# Substitutions in a minibinder against a response regulatory domain-containing protein

The target was a response regulatory domain-containing protein.

Target sequence: MTRVKPFVAVVDDDTSVNRAIRRLLRSIGVAADRFGTGDELLETMRSIPSYRPACVILDVQTPVSNGLEVQKGLADYGVPVIFTTAHEGVVERDRALAAGAIAYIRRPFDDELFIKAVRAAIDLVPRE

Starting minibinder: MKTAEEKHREMYEEVLKYVAPSSRERFIDVFEIFKAEGNPDNLMQFLIDAYKYFKRKYEERQQ

Here is the predicted structure of the unmutated complex.
Amino acid sequence: MTRVKPFVAVVDDDTSVNRAIRRLLRSIGVAADRFGTGDELLETMRSIPSYRPACVILDVQTPVSNGLEVQKGLADYGVPVIFTTAHEGVVERDRALAAGAIAYIRRPFDDELFIKAVRAAIDLVPRE
Amino acid sequence: MKTAEEKHREMYEEVLKYVAPSSRERFIDVFEIFKAEGNPDNLMQFLIDAYKYFKRKYEERQQ
Repeated sequence: MTRVKPFVAVVDDDTSVNRAIRRLLRSIGVAADRFGTGDELLETMRSIPSYRPACVILDVQTPVSNGLEVQKGLADYGVPVIFTTAHEGVVERDRALAAGAIAYIRRPFDDELFIKAVRAAIDLVPRE
Repeated sequence: MKTAEEKHREMYEEVLKYVAPSSRERFIDVFEIFKAEGNPDNLMQFLIDAYKYFKRKYEERQQ
């Protein structure tokens, strides 16, 4: 069985937030890539077929396309999504979870809760 | 006759010619992710896909 080492894509246009999330992921041995917009991630996945993150950490308020629109695009690839947000939006949270998001987490977040969600999402990735 | 490692190095360097300075650090990071996986076919496939992508982006910048 050939095992693919998972990596995570972090989508947030705030470079400080993006780096902080990637640093937390690295502290638990999870490789992470970064994007400023969800449209950039979707273009990369469409154009580089071998580029397949194990899950996507997605800011709800991403520039160009909002996070729910990006989630729809990611559903075509079967990639789990964990949303992060600075806001508490009940309607947005319910929509995201109904569409299959693994989690919807407000910043600043509990590191343990975030790590648990990431590990759950990575465990969903098919293996040979 | 080239080894898989030599082919990977050559392709990596070819891709780098097309990667914008602002994307260089990210591309290197992703290359290291695939390299650490240790599957030479997966790494080569990534490099081929990346070549097509970055060359297209480069040509778009040249108009």

All structures and outcomes described here were predicted by computation, and none was measured in an experiment.

## Candidate 1: D29V and R56N

With D29V in the binder's second helix and R56N in its third, computed binding went down sharply from the starting design, which served as the template. D29 had formed a salt bridge with target R34, while R56 only grazed target S47. The candidate could not be placed reliably on the target. Valine cannot keep a salt bridge, a plausible cause, although neither substitution was tested alone.

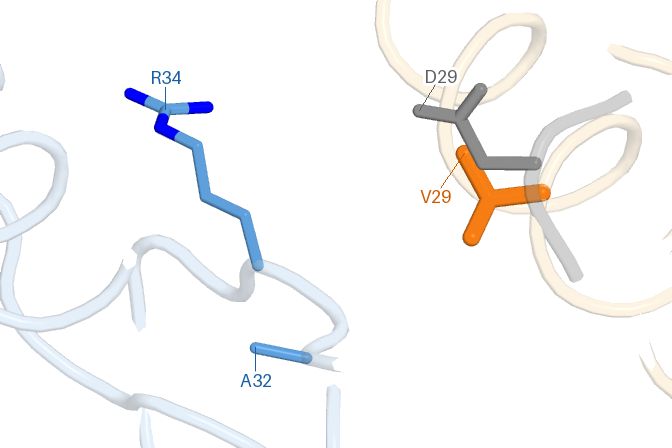
Binder D29V near target A32 and R34, with the old side chain gray, the new one orange and target residues blue. Only one of the repeated predictions is pictured each time, with dashes for its possible hydrogen bonds; the text follows the consensus of the predictions, so the two can differ.

## Candidate 2: D49E and A50L

The third-helix pair D49E and A50L scored far below the template. D49 had rested against target I48 and P49 and hydrogen-bonded to target S50, including its backbone; A50 had lightly touched target I48. No dependable complex emerged. Glutamate keeps the charge but reaches farther, and leucine adds bulk, so either may have disturbed a close fit.

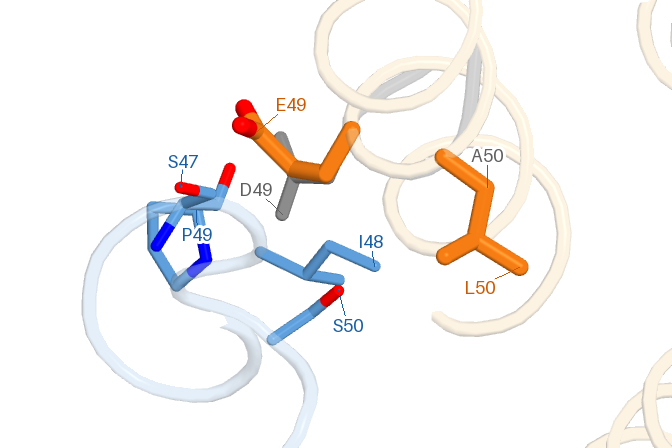
Binder D49E and A50L, overlaid on the template's pose, beside target S47, I48, P49 and S50.

## Candidate 3: F46L and D49S

Combining F46L and D49S in the third helix was predicted to impair binding severely. Both original residues had leaned on target I48, and D49 also supplied the hydrogen bonds to target S50. The smaller replacements may have fallen short of this target loop, but their placement was too uncertain to tell.

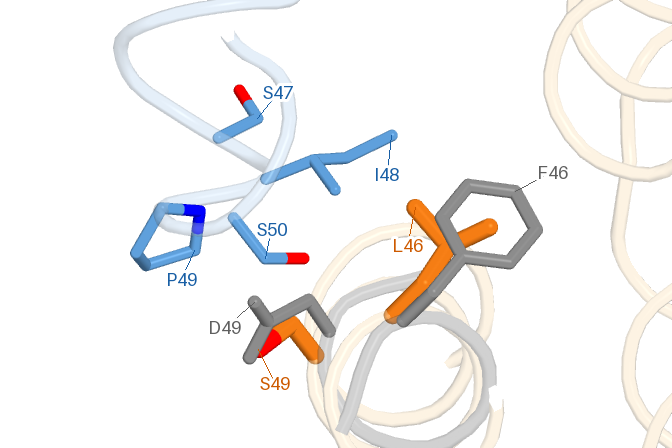
Binder F46L and D49S beside target S47, I48, P49 and S50.

## Candidate 4: I33V

The candidate carrying I33V in the second helix was expected to be a much weaker binder. I33 had packed against target F7 and A31, and with valine no convincing arrangement was found. Valine is just one carbon smaller, so this template may have had little packing to spare, though the contacts hardly explain so large a drop.

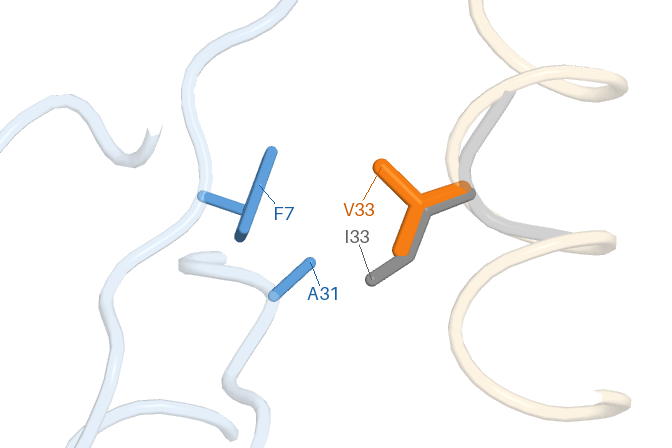
Binder I33V, superimposed on the template's pose, near target F7 and A31.

## Candidate 5: R26Q

Computed binding fell steeply with R26Q in the binder's second helix. The arginine had made a salt bridge with target D33, hydrogen-bonded to the backbone of target R34, and lain against target R34 and F35. The new contacts could not be established. Glutamine can form hydrogen bonds, but perhaps could not combine them with the same packing on this strand.

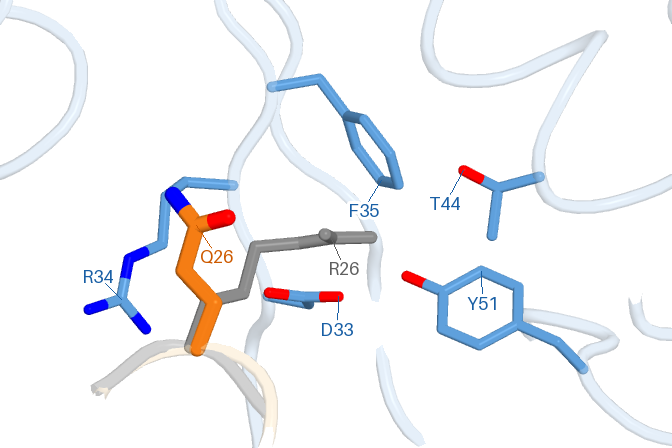
Binder R26Q, laid over the template's pose, near target D33, R34 and F35.

## Candidate 6: D49G

D49G, alone in the third helix, scored far below the template and left the binding arrangement unresolved. Glycine removed the side chain that had fitted against target I48, P49 and S50. It also tends to destabilize helices, so both lost contacts and a looser backbone could have contributed.

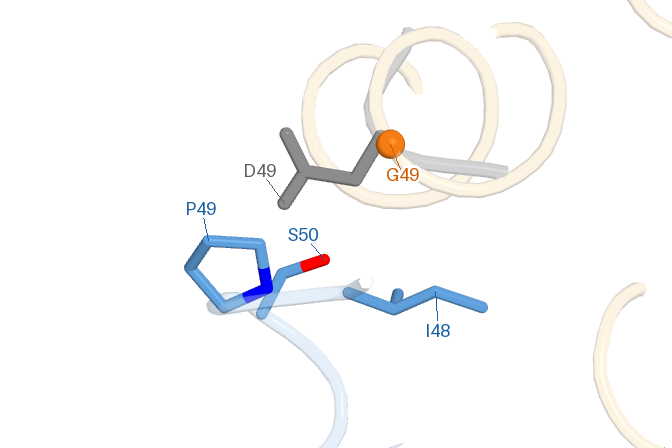
Binder D49G, overlaid on the template's pose, beside target I48, P49 and S50.

## Candidate 7: R26E

The binder with the charge reversal R26E was predicted to bind much more weakly. Arginine had paired with target D33, whereas glutamate would bring a negative charge toward that acidic residue. Repulsion is a reasonable inference, although there was no trustworthy structure in which to check it.

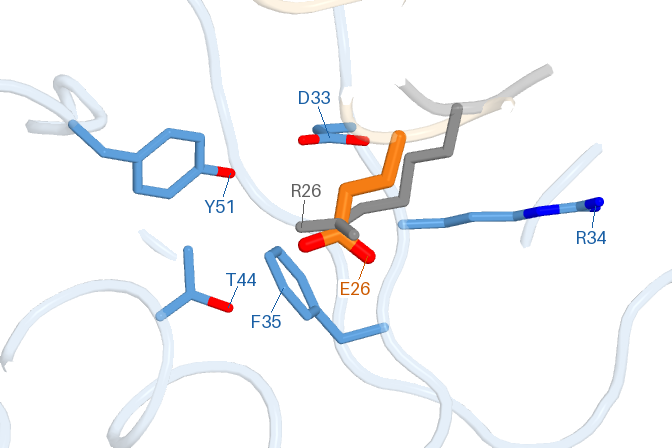
Binder R26E near target D33, R34, F35 and Y51.

## Candidate 8: F34Y

F34Y in the second helix sent computed binding far down. The binder's phenylalanine had packed against target F7, while the tyrosine version found no well-defined position. Tyrosine adds only a hydroxyl, but that group needs room and, if buried, a hydrogen-bond partner. This aromatic patch may have offered neither.

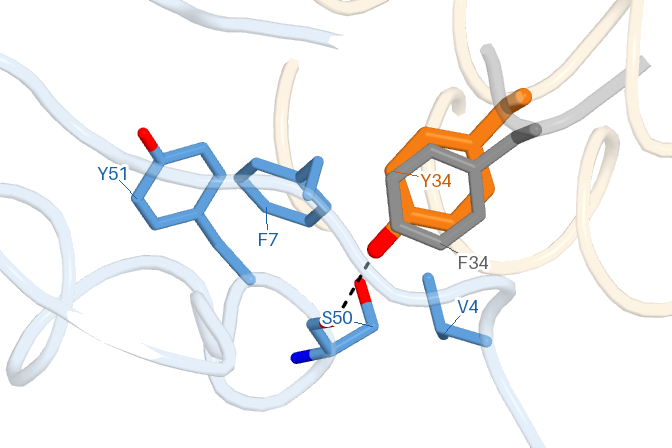
Binder F34Y among target V4, F7, S50 and Y51.

## Candidate 9: V30Y

Another second-helix substitution, V30Y, was predicted to impair binding greatly. The compact valine had sat against target Y51. A large aromatic ring probably crowded that space, though the resulting complex was too uncertain to show a specific clash.

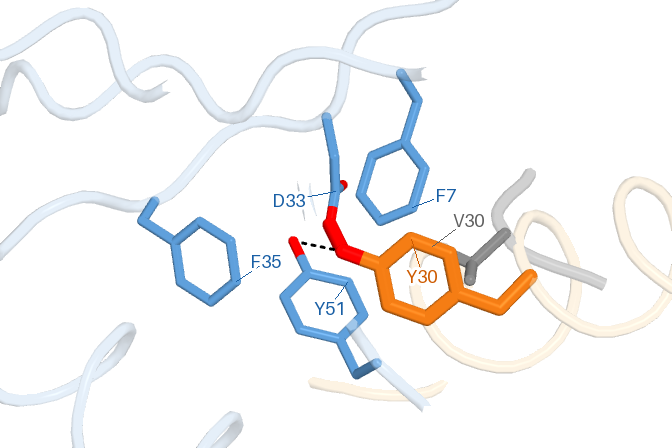
Binder V30Y among target F7, D33, F35 and Y51.

## Candidate 10: I33N and Y53H

Together, I33N in the second helix and Y53H in the third gave what was expected to be a far weaker binder. I33 had contacted target F7 and A31, and Y53 had covered target S47 and I48. No reliable new contacts could be assigned. Both replacements offer less nonpolar surface, so packing may have suffered at either site.

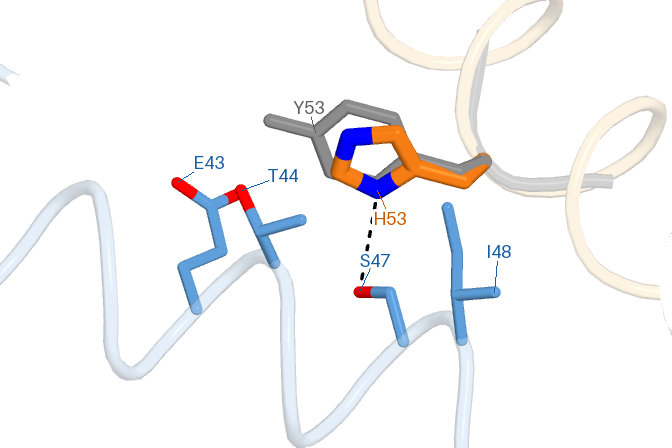
Binder Y53H near target E43, T44, S47 and I48.

## Candidate 11: N39W and Y53H

Pairing N39W, in a binder loop, with Y53H also scored far below the template. N39 had only brushed target T2, whereas Y53 had packed against target S47 and I48. Again the complex was poorly defined. Its presence in both pairs cast suspicion on Y53H without isolating it, and the starting design remained the template.

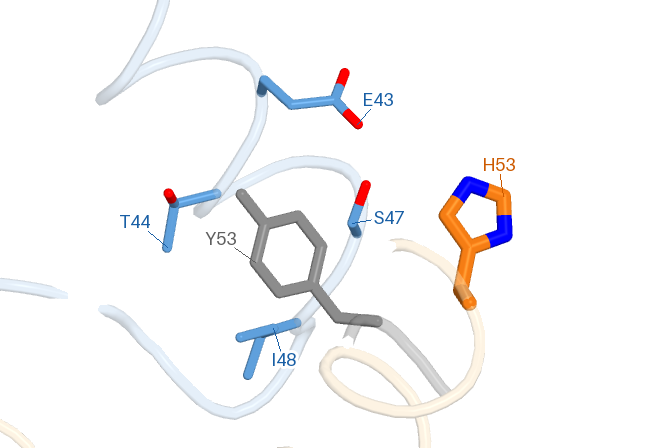
Binder Y53H, superimposed on the template's pose, near target E43, S47 and I48.

## Candidate 12: E37L

E37L in the second helix was predicted to improve binding. The glutamate had rested against target V4; leucine instead packed against target K5 and F7. A nonpolar side chain probably suited the phenylalanine ring and the hydrocarbon part of the lysine, extending the patch formed by binder I33 and F34. This candidate became the template.

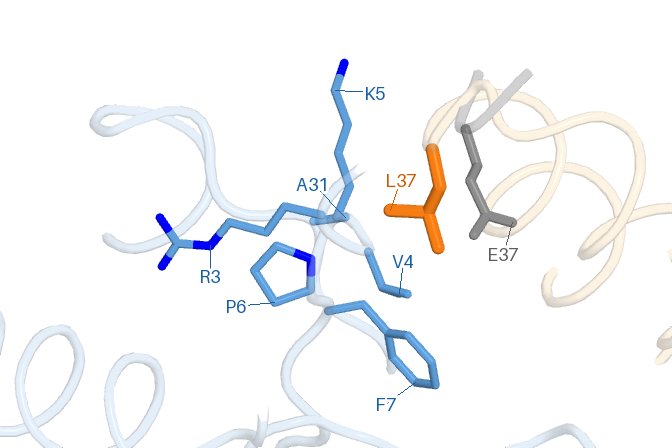
Binder E37L beside target V4, K5, P6 and F7.

## Candidate 13: R26H

With R26H added to its second helix, the binder was predicted to bind much more tightly. In the current template, the arginine still formed its salt bridge with target D33 but also lay close to the positive charge of target R34. Histidine hydrogen-bonded to target D33 and the backbone of target R34, and packed against target D33 and F35.

A compact, mostly neutral ring may have relieved repulsion while providing both polar contacts and a flat packing surface. Glutamine and glutamate, tried on the earlier template, have no such ring. R26H was carried forward with E37L.

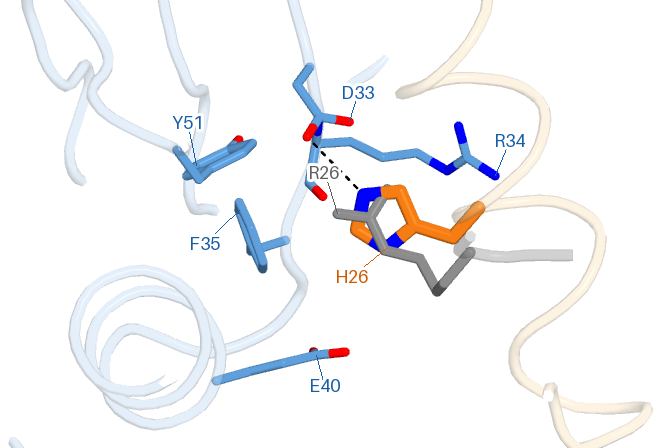
Binder R26H beside target D33, R34 and F35.

## Candidate 14: Y53R

Computed binding dropped heavily with Y53R in the third helix. Tyrosine had lain across target S47 and I48, where a helix gives way to a loop, and the arginine version could not be positioned with confidence. A flexible, charged chain was probably a poor stand-in for the broad aromatic ring.

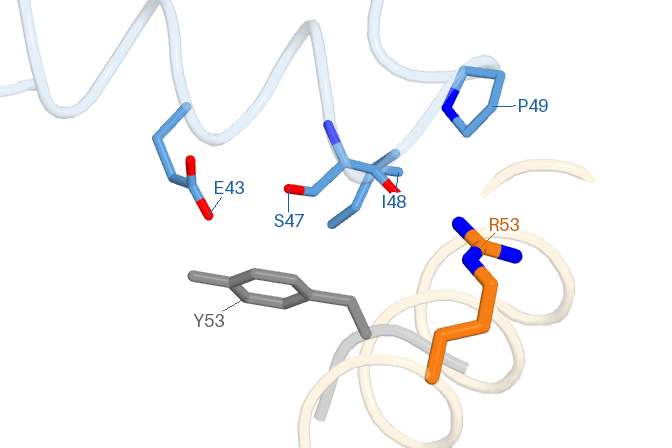
Binder Y53R, laid over the template's pose, near target E43, S47, I48 and P49.

## Candidate 15: D49V and Y53I

The third-helix substitutions D49V and Y53I scored far below the template. Both original residues had contacted target I48, and no credible arrangement replaced theirs. Valine cannot reproduce aspartate's side-chain hydrogen bonds to target S50, and isoleucine lacks tyrosine's reach. Hydrophobic character alone seemed insufficient here, though the two effects could not be separated.

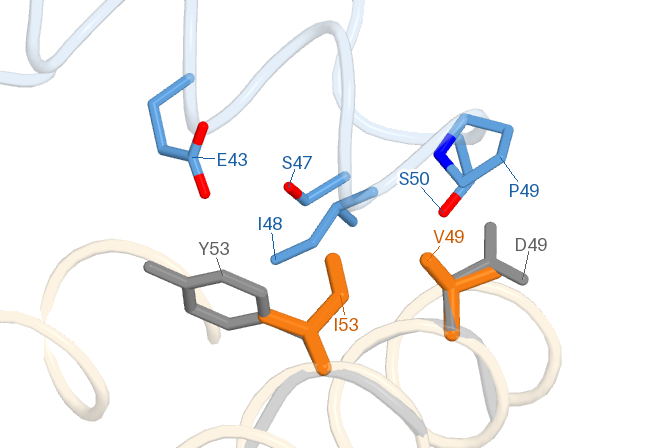
Binder D49V and Y53I, overlaid on the template's pose, near target S47, I48, P49 and S50.

## Candidate 16: A36E and N42R

With A36E in the second helix and N42R in the third, computed binding went up. N42 had scarcely reached target V4, whereas R42 hydrogen-bonded to the backbone of target K5. Binder position 36 stayed peripheral: alanine had grazed target K5, and glutamate grazed target K5 and A31. Elsewhere, binder H26 gained packing against target R34.

Arginine's longer reach may have helped secure the target loop, but neither substitution was isolated. Both joined the template.

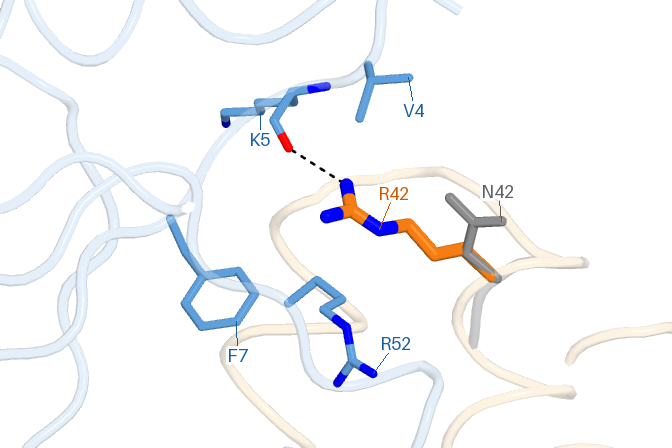
Binder N42R near target V4, K5, F7 and R52.

## Candidate 17: E36A and Y53K

The reversion E36A, combined with Y53K, was predicted to impair binding severely. E36 had made only glancing contact with target K5 and A31. Y53 had more to lose, since in this template it hydrogen-bonded to target E43 as well as packing against target S47 and I48. The candidate's own contacts remained undetermined.

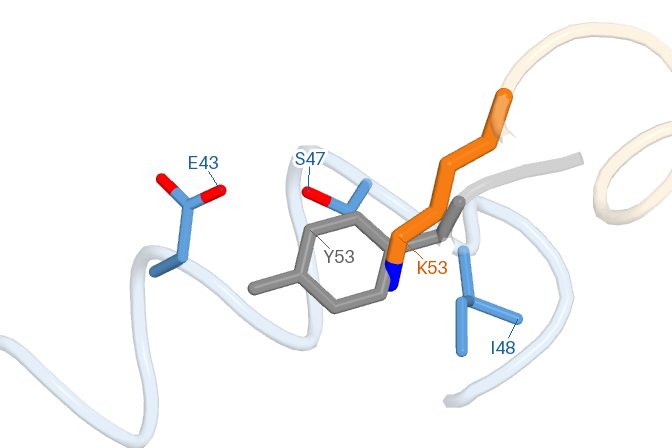
Binder Y53K beside target E43, S47 and I48.

## Candidate 18: Y53K

Y53K alone was also expected to give a much weaker binder, so it was enough for a large loss even with binder E36 retained. Lysine could in principle pair with target E43, yet no reliable complex appeared. As with arginine, a complementary charge apparently could not make up for tyrosine's fit against target S47 and I48.

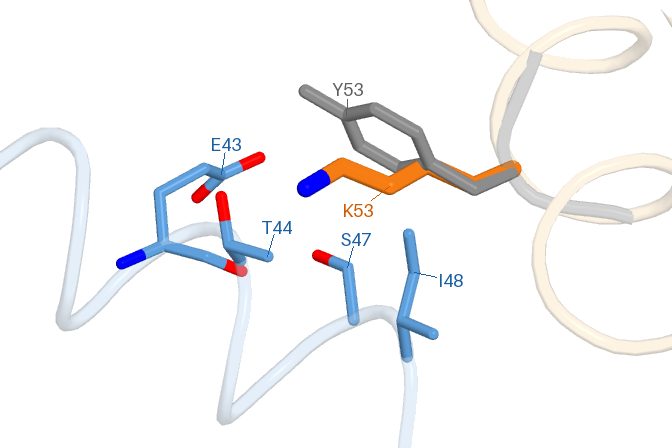
Binder Y53K, superimposed on the template's pose, near target E43, T44, S47 and I48.

## Candidate 19: V30T and I33V

The second-helix pair V30T and I33V scored about level with the template. Threonine, similar in shape to valine, kept the contact with target Y51 and added packing and a hydrogen bond to target D33. V33 touched target F7 and D33, as I33 had. Meanwhile, binder E36 gained packing against target A31, and binder H26 lost its packing against target D33.

I33V had caused a large predicted loss in the starting design. The intervening substitutions or the accompanying threonine may have cushioned it here, a reminder that an outcome depends on the surrounding sequence. Neither substitution was carried forward.

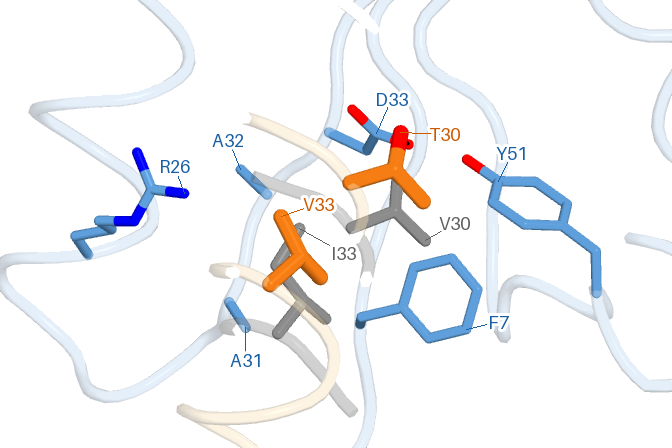
Binder V30T and I33V near target F7, A31, D33 and Y51.

## The final design: R26H, A36E, E37L and N42R

Candidate 16 was the best design overall. It was predicted to bind far more tightly than the starting minibinder, with a confidently modelled interface.

Final sequence: MKTAEEKHREMYEEVLKYVAPSSREHFIDVFEIFKELGNPDRLMQFLIDAYKYFKRKYEERQQ

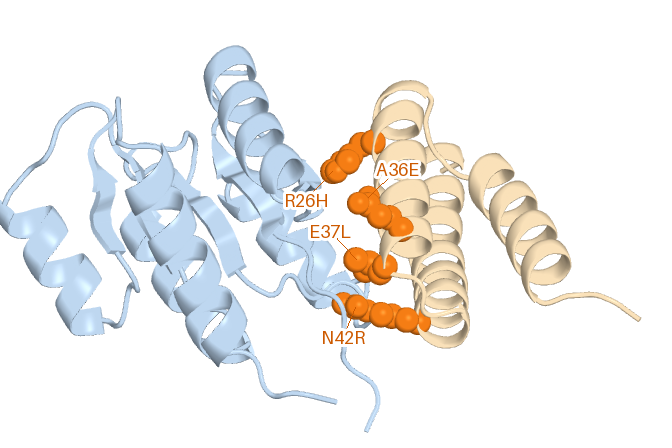
The whole final complex, with the target pale blue, the binder pale orange and the side chains changed from the start as orange spheres.

## What the predictions favored against this target

Along the binder's second helix, the predictions favored histidine at position 26, combining hydrogen bonds with packing on the target strand of D33, R34 and F35. Binder D29 supplied a salt bridge to target R34, and a compact residue at position 30 fitted against target Y51. Target F7 called for nonpolar partners, provided by binder I33, F34 and L37.

On the third helix, binder Q45, F46 and D49 engaged the target loop from I48 to S50, with the short aspartate hydrogen-bonding to S50. Binder Y53 offered both a ring for target S47 and I48 and a hydrogen bond to target E43. Binder R42 reached the backbone of target K5 and was favored in combination with E36.

The predictions argued against glutamine or glutamate at binder position 26, tyrosine at 30 or 34, and every candidate that replaced D49 or Y53. Shortening I33 was tolerated only in the later template, alongside V30T. Overall, they favored keeping the aspartate and tyrosine around target I48, extending nonpolar contact over target F7, and meeting target D33 with a compact, hydrogen-bonding ring.